# Tuning a minibinder against a PqqD family protein

The target is a PqqD family protein from Bacillota.

Target sequence: MYKLNSNFKVDYVGSQIYLRSNSSINGQAVLLNESSQLIVKLLEIGADINQLAQALAKEYALELQDAKSDILDFVQELMEAGLVEALD

Starting binder sequence: SEEEEARLEAQRRLFEALLHVAFVLFLLYFMGVEERGPEVDPEEANAALRLRLRIFERWVEKAESRGVELSEEVYEMLEEMRRRIEEREAQ

This is the structural model for those sequences.
Amino acid sequence: MYKLNSNFKVDYVGSQIYLRSNSSINGQAVLLNESSQLIVKLLEIGADINQLAQALAKEYALELQDAKSDILDFVQELMEAGLVEALD
Amino acid sequence: SEEEEARLEAQRRLFEALLHVAFVLFLLYFMGVEERGPEVDPEEANAALRLRLRIFERWVEKAESRGVELSEEVYEMLEEMRRRIEEREAQ
Repeated sequence: MYKLNSNFKVDYVGSQIYLRSNSSINGQAVLLNESSQLIVKLLEIGADINQLAQALAKEYALELQDAKSDILDFVQELMEAGLVEALD
Repeated sequence: SEEEEARLEAQRRLFEALLHVAFVLFLLYFMGVEERGPEVDPEEANAALRLRLRIFERWVEKAESRGVELSEEVYEMLEEMRRRIEEREAQ
């Protein structure tokens, strides 16, 4: 299971989603575009590669295998950067 | 074929969404580093920043190799990150 580092918070304001850092004293938040919202929702809850791939393949009308490579690279690189965590 | 073009476009749209999430997370990370006070070990802090810069640079390179048009904000963040690291290492 993969999840956003606990230093990040997801804020819901109406139909919009903002992402912010808990370490930000100024409370700066960045608005997510519509296409990114599903990815962030899944990572807020926690998802494995298959769950991410199934949801995103459906959303983008892709075959599962066509979505999986980019999702795996995304998760691996963000984990290397400490922005996403692997959980049991 | 039209089916192949539609598939490639859908893959590009997915990649662009992943890139946007990555961009936002890296942006928030770097903004948070700017807000912190003096570090106990500046060399370790700078090494951590350089690692994150390298990872984000690889994302940008992948996007460019796929012909994905990146927003000016992405390149502005790259230049700002490089500038900040140079300033920190010069003090």

All structures and effects on binding described here are computed, not measured.

## 1. Binder positions 26 and 55

Glutamine in place of both Phe26 and Ile55 is predicted to weaken binding relative to the starting design, our first baseline. Position 26 loses target Leu78 and Ala81, keeping Leu83, while position 55 loses target Glu77 and Glu80. Polar amides probably cover this surface less well, though the two effects cannot be separated.

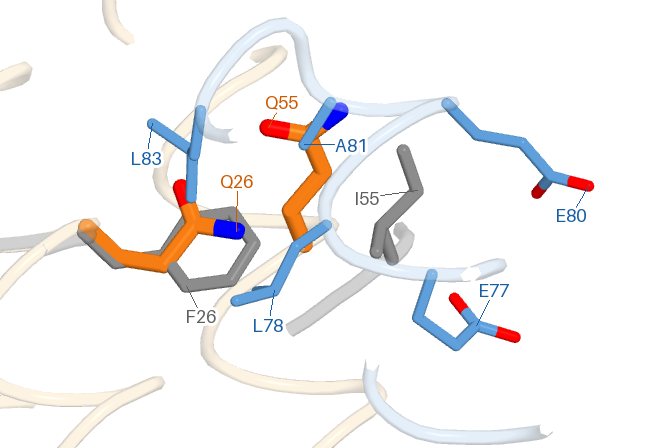
Glutamine in place of Phe26 and Ile55, with old side chains gray, new ones orange, and target residues including Leu78 and Ala81 blue. Only one of the repeated predictions is pictured each time, with dashes for its possible hydrogen bonds; a bond that most other predictions lack is treated as absent in the text.

## 2. Binder position 55

Tyrosine in place of Ile55 ranks worse. It hydrogen-bonds to target Glu80 but gives up contact with Glu77, and binder Arg58 loses its salt bridge to Glu80. The new bond apparently does not repay what the ring displaces.

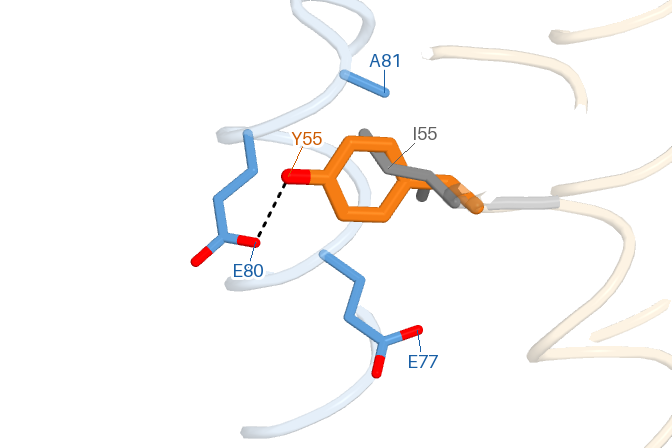
Tyrosine in place of Ile55, beside target Glu77, Glu80 and Ala81.

## 3. Binder position 14

Phenylalanine in place of Leu14 is predicted to be neutral, so leucine stays. The ring keeps target Leu56, Tyr60 and Leu62 and trades Ala67 for Asp70 and Ile71. Nearby binder residues both gain and lose contacts, suggesting an even exchange.

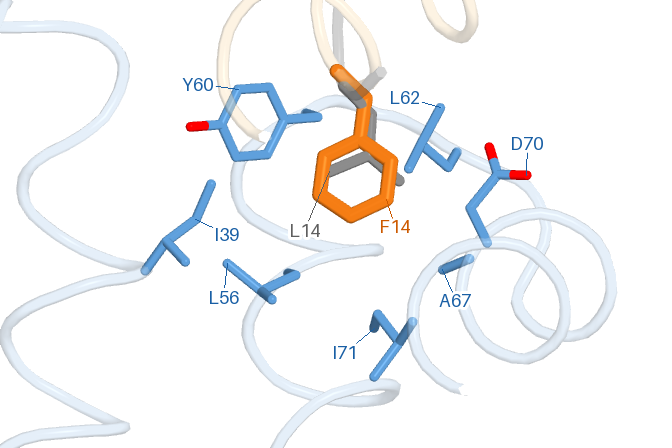
Phenylalanine in place of Leu14, among target Leu56, Tyr60, Leu62 and Ile71.

## 4. Binder position 28

Methionine in place of Leu28 is predicted to destabilize the complex. It still lies against target Leu19, Arg20 and Val30 and reaches Ser21, but leaves Phe8. Branched leucine may fit against these strands better than a flexible, linear chain.

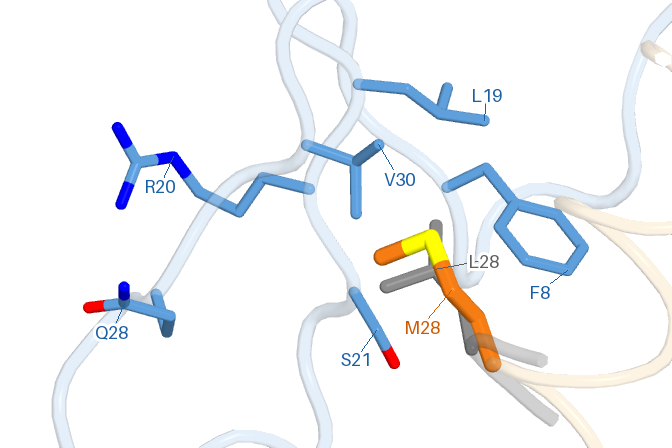
Methionine in place of Leu28, near target Phe8, Leu19, Ser21 and Val30.

## 5. Binder position 31

Tyrosine in place of Met31 gives a predicted loss. Methionine rests against Gln28 in a target loop, whereas tyrosine finds no lasting partner, perhaps because its rigid ring cannot follow the same path.

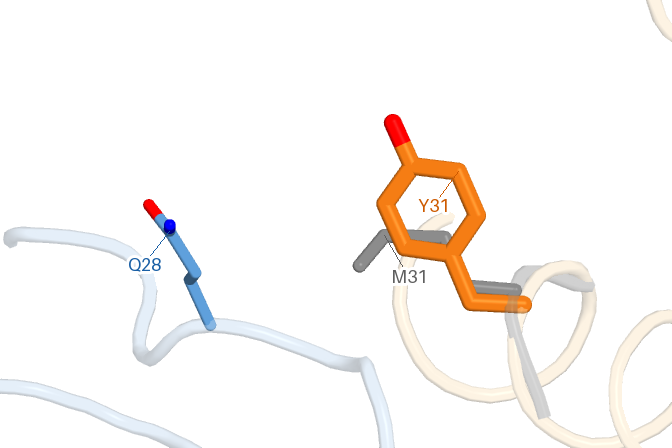
Tyrosine in place of Met31, with target Gln28.

## 6. Binder position 25

With isoleucine in place of Leu25, the variant is predicted to bind more weakly. Target Leu4, Phe8 and Leu83 remain in contact, but Leu19 drops away. The two side chains are similarly hydrophobic, so the position of the branch probably matters.

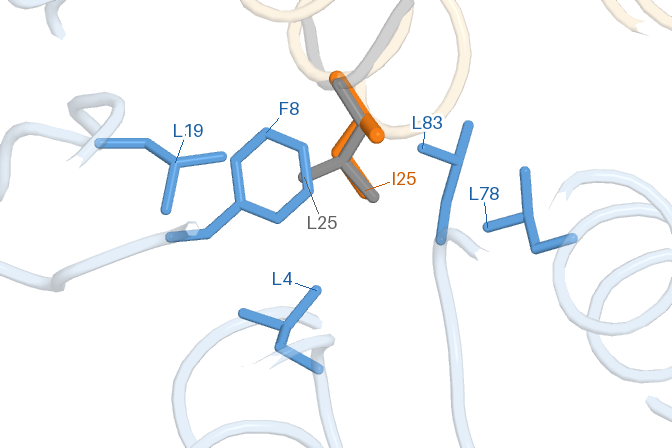
Isoleucine in place of Leu25, among target Leu4, Phe8, Leu19 and Leu83.

## 7. Binder positions 13 and 21

Glutamate in place of Arg13, with leucine in place of Val21, is predicted to be deleterious. Position 13 keeps target Tyr60, while position 21 keeps target Ile39, Val40 and Phe74 but loses Ser36. Leucine may be too large here, although the charge reversal could also be responsible.

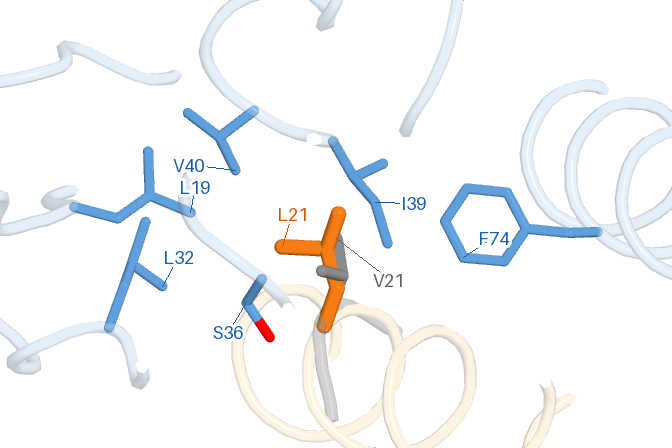
Leucine in place of Val21, near target Ser36, Ile39, Val40 and Phe74.

## 8. Binder position 32

Glutamate in place of Gly32 is predicted to stabilize the complex and joins the baseline. Glycine only grazes target Ser23, whereas glutamate hydrogen-bonds to both Ser21 and Ser23. Pairing a carboxylate with these hydroxyls plausibly outweighs the contacts that binder Gln11 loses with target Leu62 and Asp66.

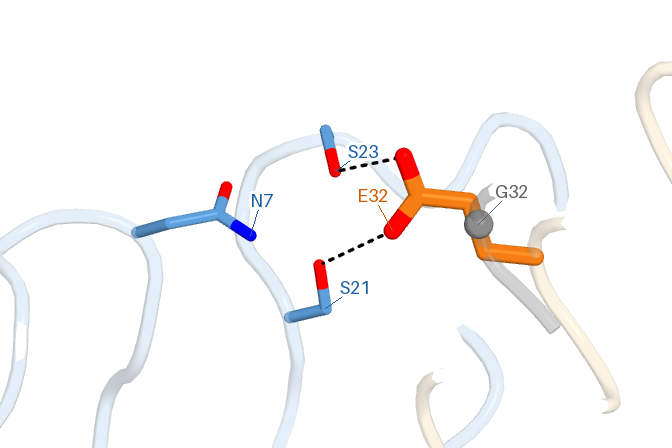
Glutamate in place of Gly32, beside target Asn7, Ser21 and Ser23.

## 9. Binder position 51

Alanine in place of Leu51 ranks about level with the new baseline and is not kept. The contact with target Ala81 disappears while the others persist, suggesting that it contributes little.

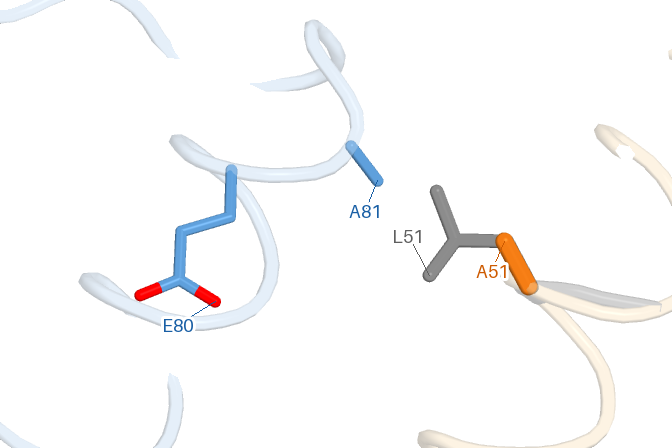
Alanine in place of Leu51, with target Glu80 and Ala81.

## 10. Binder positions 21 and 36

Arginine in place of Val21, with glutamine in place of Arg36, brings a large predicted loss. Position 21 loses target Ser36 and now puts a charged side chain against hydrophobic Val40 and Phe74. That seems the likelier cause, since binder Arg36 only brushes the target, but this variant does not isolate it.

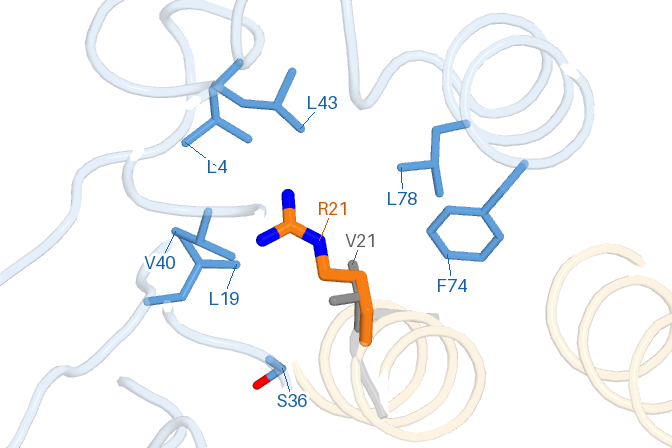
Arginine in place of Val21, among target Ser36, Val40 and Phe74.

## 11. Binder position 20

Tyrosine in place of His20 is predicted to be strongly deleterious. Histidine nestles against target Leu32, Asn33 and Ser36 and hydrogen-bonds to Asn33. Tyrosine merely touches Asn33, so this partly polar site seems to suit the smaller ring and its nitrogens.

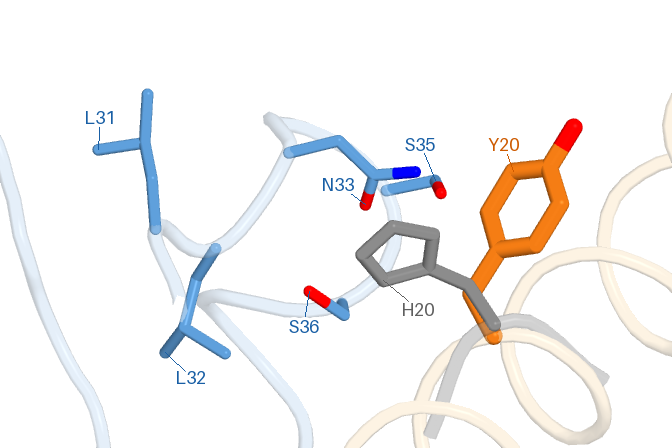
Tyrosine in place of His20, beside target Leu32, Asn33 and Ser36.

## 12. Binder position 35

Tyrosine in place of Glu35 ranks far worse. Glutamate hydrogen-bonds to target Ser24 and the backbone of Ile25 and Asn26, while tyrosine hardly reaches Asn26. A carboxylate can accept bonds from several loop donors at once, which a phenol probably cannot reproduce.

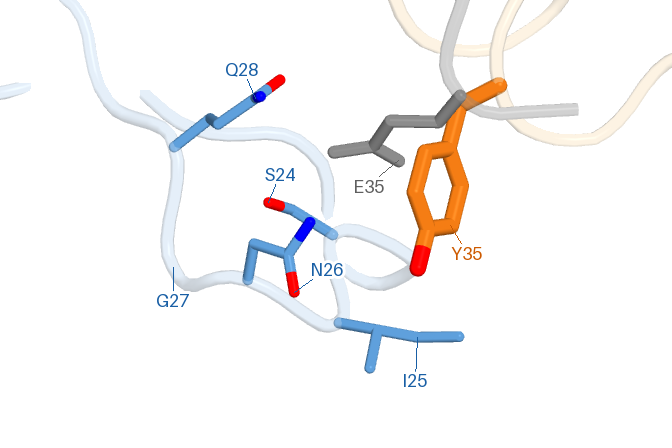
Tyrosine in place of Glu35, near target Ser24, Ile25 and Asn26.

## 13. Binder position 32

With tyrosine in place of Glu32, the variant is predicted to bind much more weakly. The ring leans on target Ser23, but the hydrogen bonds to Ser21 and Ser23 vanish. Glutamate's value therefore seems to lie in polar pairing more than in filling space.

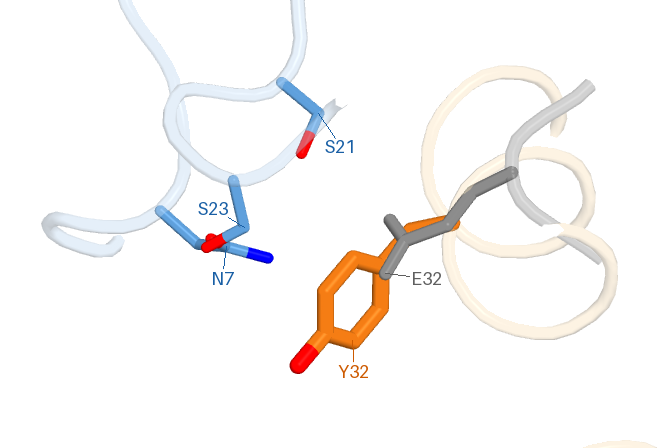
Tyrosine in place of Glu32, beside target Asn7, Ser21 and Ser23.

## 14. Binder positions 31 and 35

Alanine in place of Met31, with phenylalanine in place of Glu35, is predicted to destabilize the complex severely. Alanine scarcely reaches target Gln28, and phenylalanine meets target Asn26 without any of glutamate's hydrogen bonds. This echoes variant 12, though both changes may contribute.

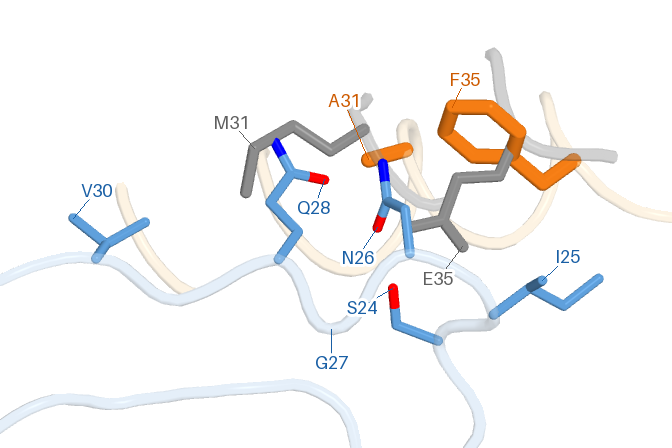
Alanine in place of Met31 and phenylalanine in place of Glu35, near target Ser24, Asn26 and Gln28.

## 15. Binder positions 22 and 35

Serine in place of Ala22, with glutamine in place of Glu35, is predicted to be neutral, and neither is kept. Position 22 still just skims target Phe74. Glutamine preserves the bonds to target Ser24 and the Ile25 backbone and exchanges Asn26 for Gln28, suggesting that this loop needs hydrogen bonding more than charge.

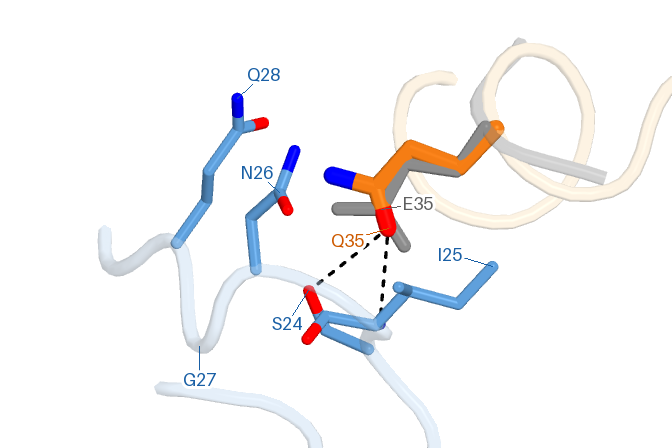
Glutamine in place of Glu35, beside target Ser24, Ile25 and Gln28.

## 16. Binder position 17

Leucine in place of Ala17 ranks about the same, leaving the baseline unchanged. It adds target Ile39 to its contacts with Ser35 and Tyr60, but binder Arg13 and Leu14 no longer rest against Tyr60. The extra bulk may simply redistribute the packing.

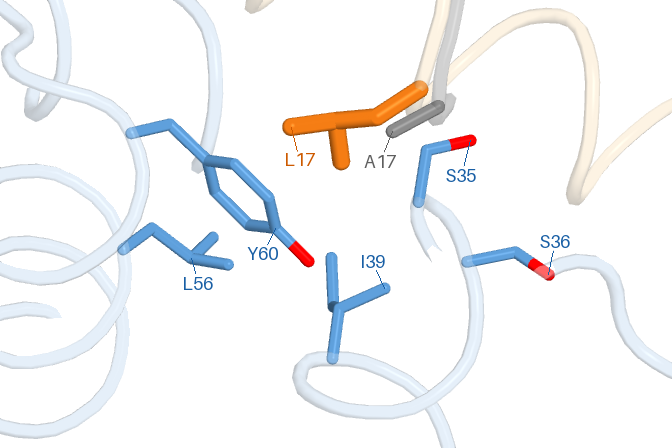
Leucine in place of Ala17, among target Ser35, Ile39 and Tyr60.

## 17. Binder positions 55 and 62

Lysine in place of Ile55, with glutamine in place of Lys62, gives a large predicted loss. Lys55 keeps target Glu77 and forms a salt bridge with Glu80, but position 62 forfeits its bridge to target Asp73. Binder Leu25 also loses target Phe8 and Leu78. The new ion pair apparently cannot compensate, though either change could be at fault.

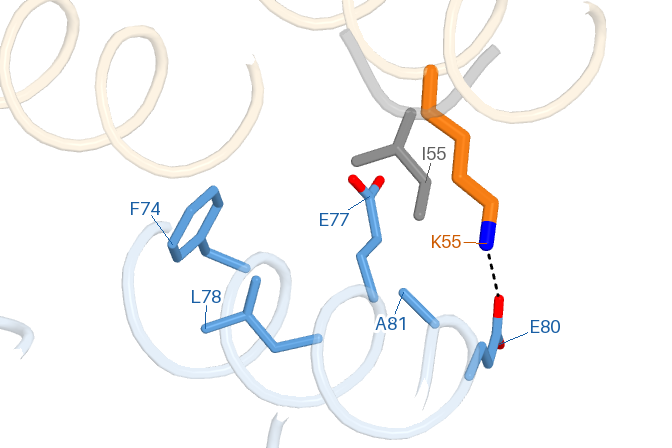
Lysine in place of Ile55, near target Glu77, Glu80 and Ala81.

## 18. Binder position 36

Serine in place of Arg36 is predicted to be neutral and is not carried forward. Glancing contacts with target Ser23 and Ile25 go, as does the bond from binder Glu32 to Ser23. Arginine looks dispensable here, which strengthens the suspicion on position 21 in variant 10.

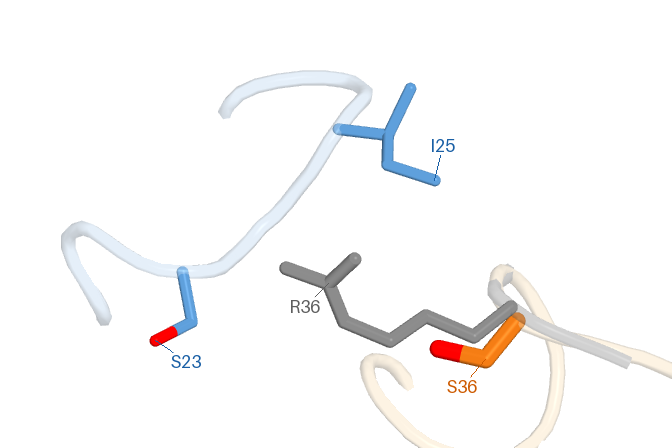
Serine in place of Arg36, with target Ser23 and Ile25.

## 19. Binder positions 14 and 52

Phenylalanine in place of Leu14, with glutamine in place of Arg52, is predicted to be beneficial, and both join the baseline. Leucine in this background touches target Tyr60 and Leu62; the ring adds Leu56 and Asp70. Position 52 keeps target Leu83. Fuller packing may help, but phenylalanine alone is predicted to be neutral in variant 3, on the earlier baseline, so neither change can take the credit.

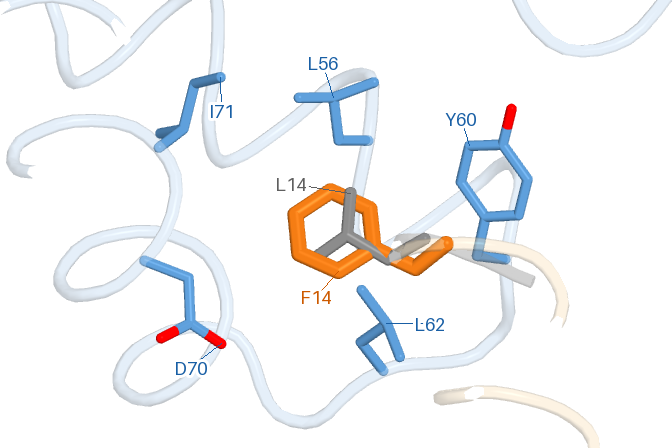
Phenylalanine in place of Leu14, among target Leu56, Tyr60, Leu62 and Asp70.

## What the predictions favor

Variant 19 ranks best overall, differing from the start by Phe14, Glu32 and Gln52.

Final binder sequence: SEEEEARLEAQRRFFEALLHVAFVLFLLYFMEVEERGPEVDPEEANAALRLQLRIFERWVEKAESRGVELSEEVYEMLEEMRRRIEEREAQ

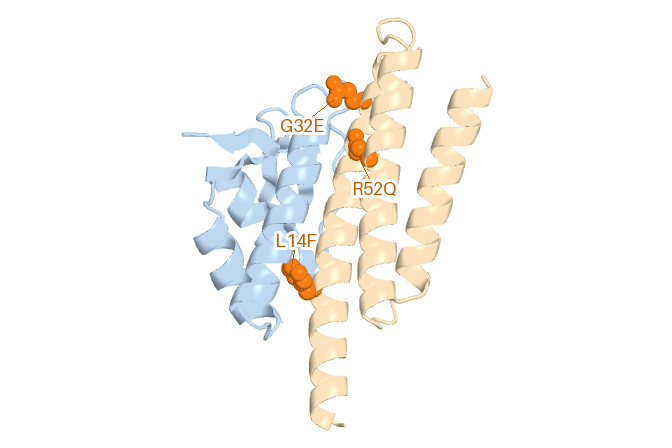
The final complex, with the target pale blue, the binder pale orange and the changed side chains as orange spheres.

The predictions favor a closely fitted hydrophobic face on the binder's first helix: leucine or phenylalanine at 14 against target Tyr60 and Leu62, compact valine at 21 against target Val40 and Phe74, and leucines at 25 and 28 against target Phe8 and Leu19. Even conservative changes at 25 and 28 rank worse.

Around that face, they favor histidine at 20 beside target Asn33 and Ser36, methionine at 31 against target Gln28, glutamate at 32 for target Ser21 and Ser23, and glutamate or possibly glutamine at 35 for the target's Ser24 loop. On the second helix, they support keeping Ile55 and Lys62 opposite the target's acidic helix, while binder positions 17, 36 and 51 appear more tolerant.

Above all, the predictions argue against swapping the hydrogen-bonding side chains at binder positions 20, 32 and 35 for bulky aromatics. With less certainty, because the changes come in pairs, they also disfavor a charge at 21 and moving the lysine from 62 to 55.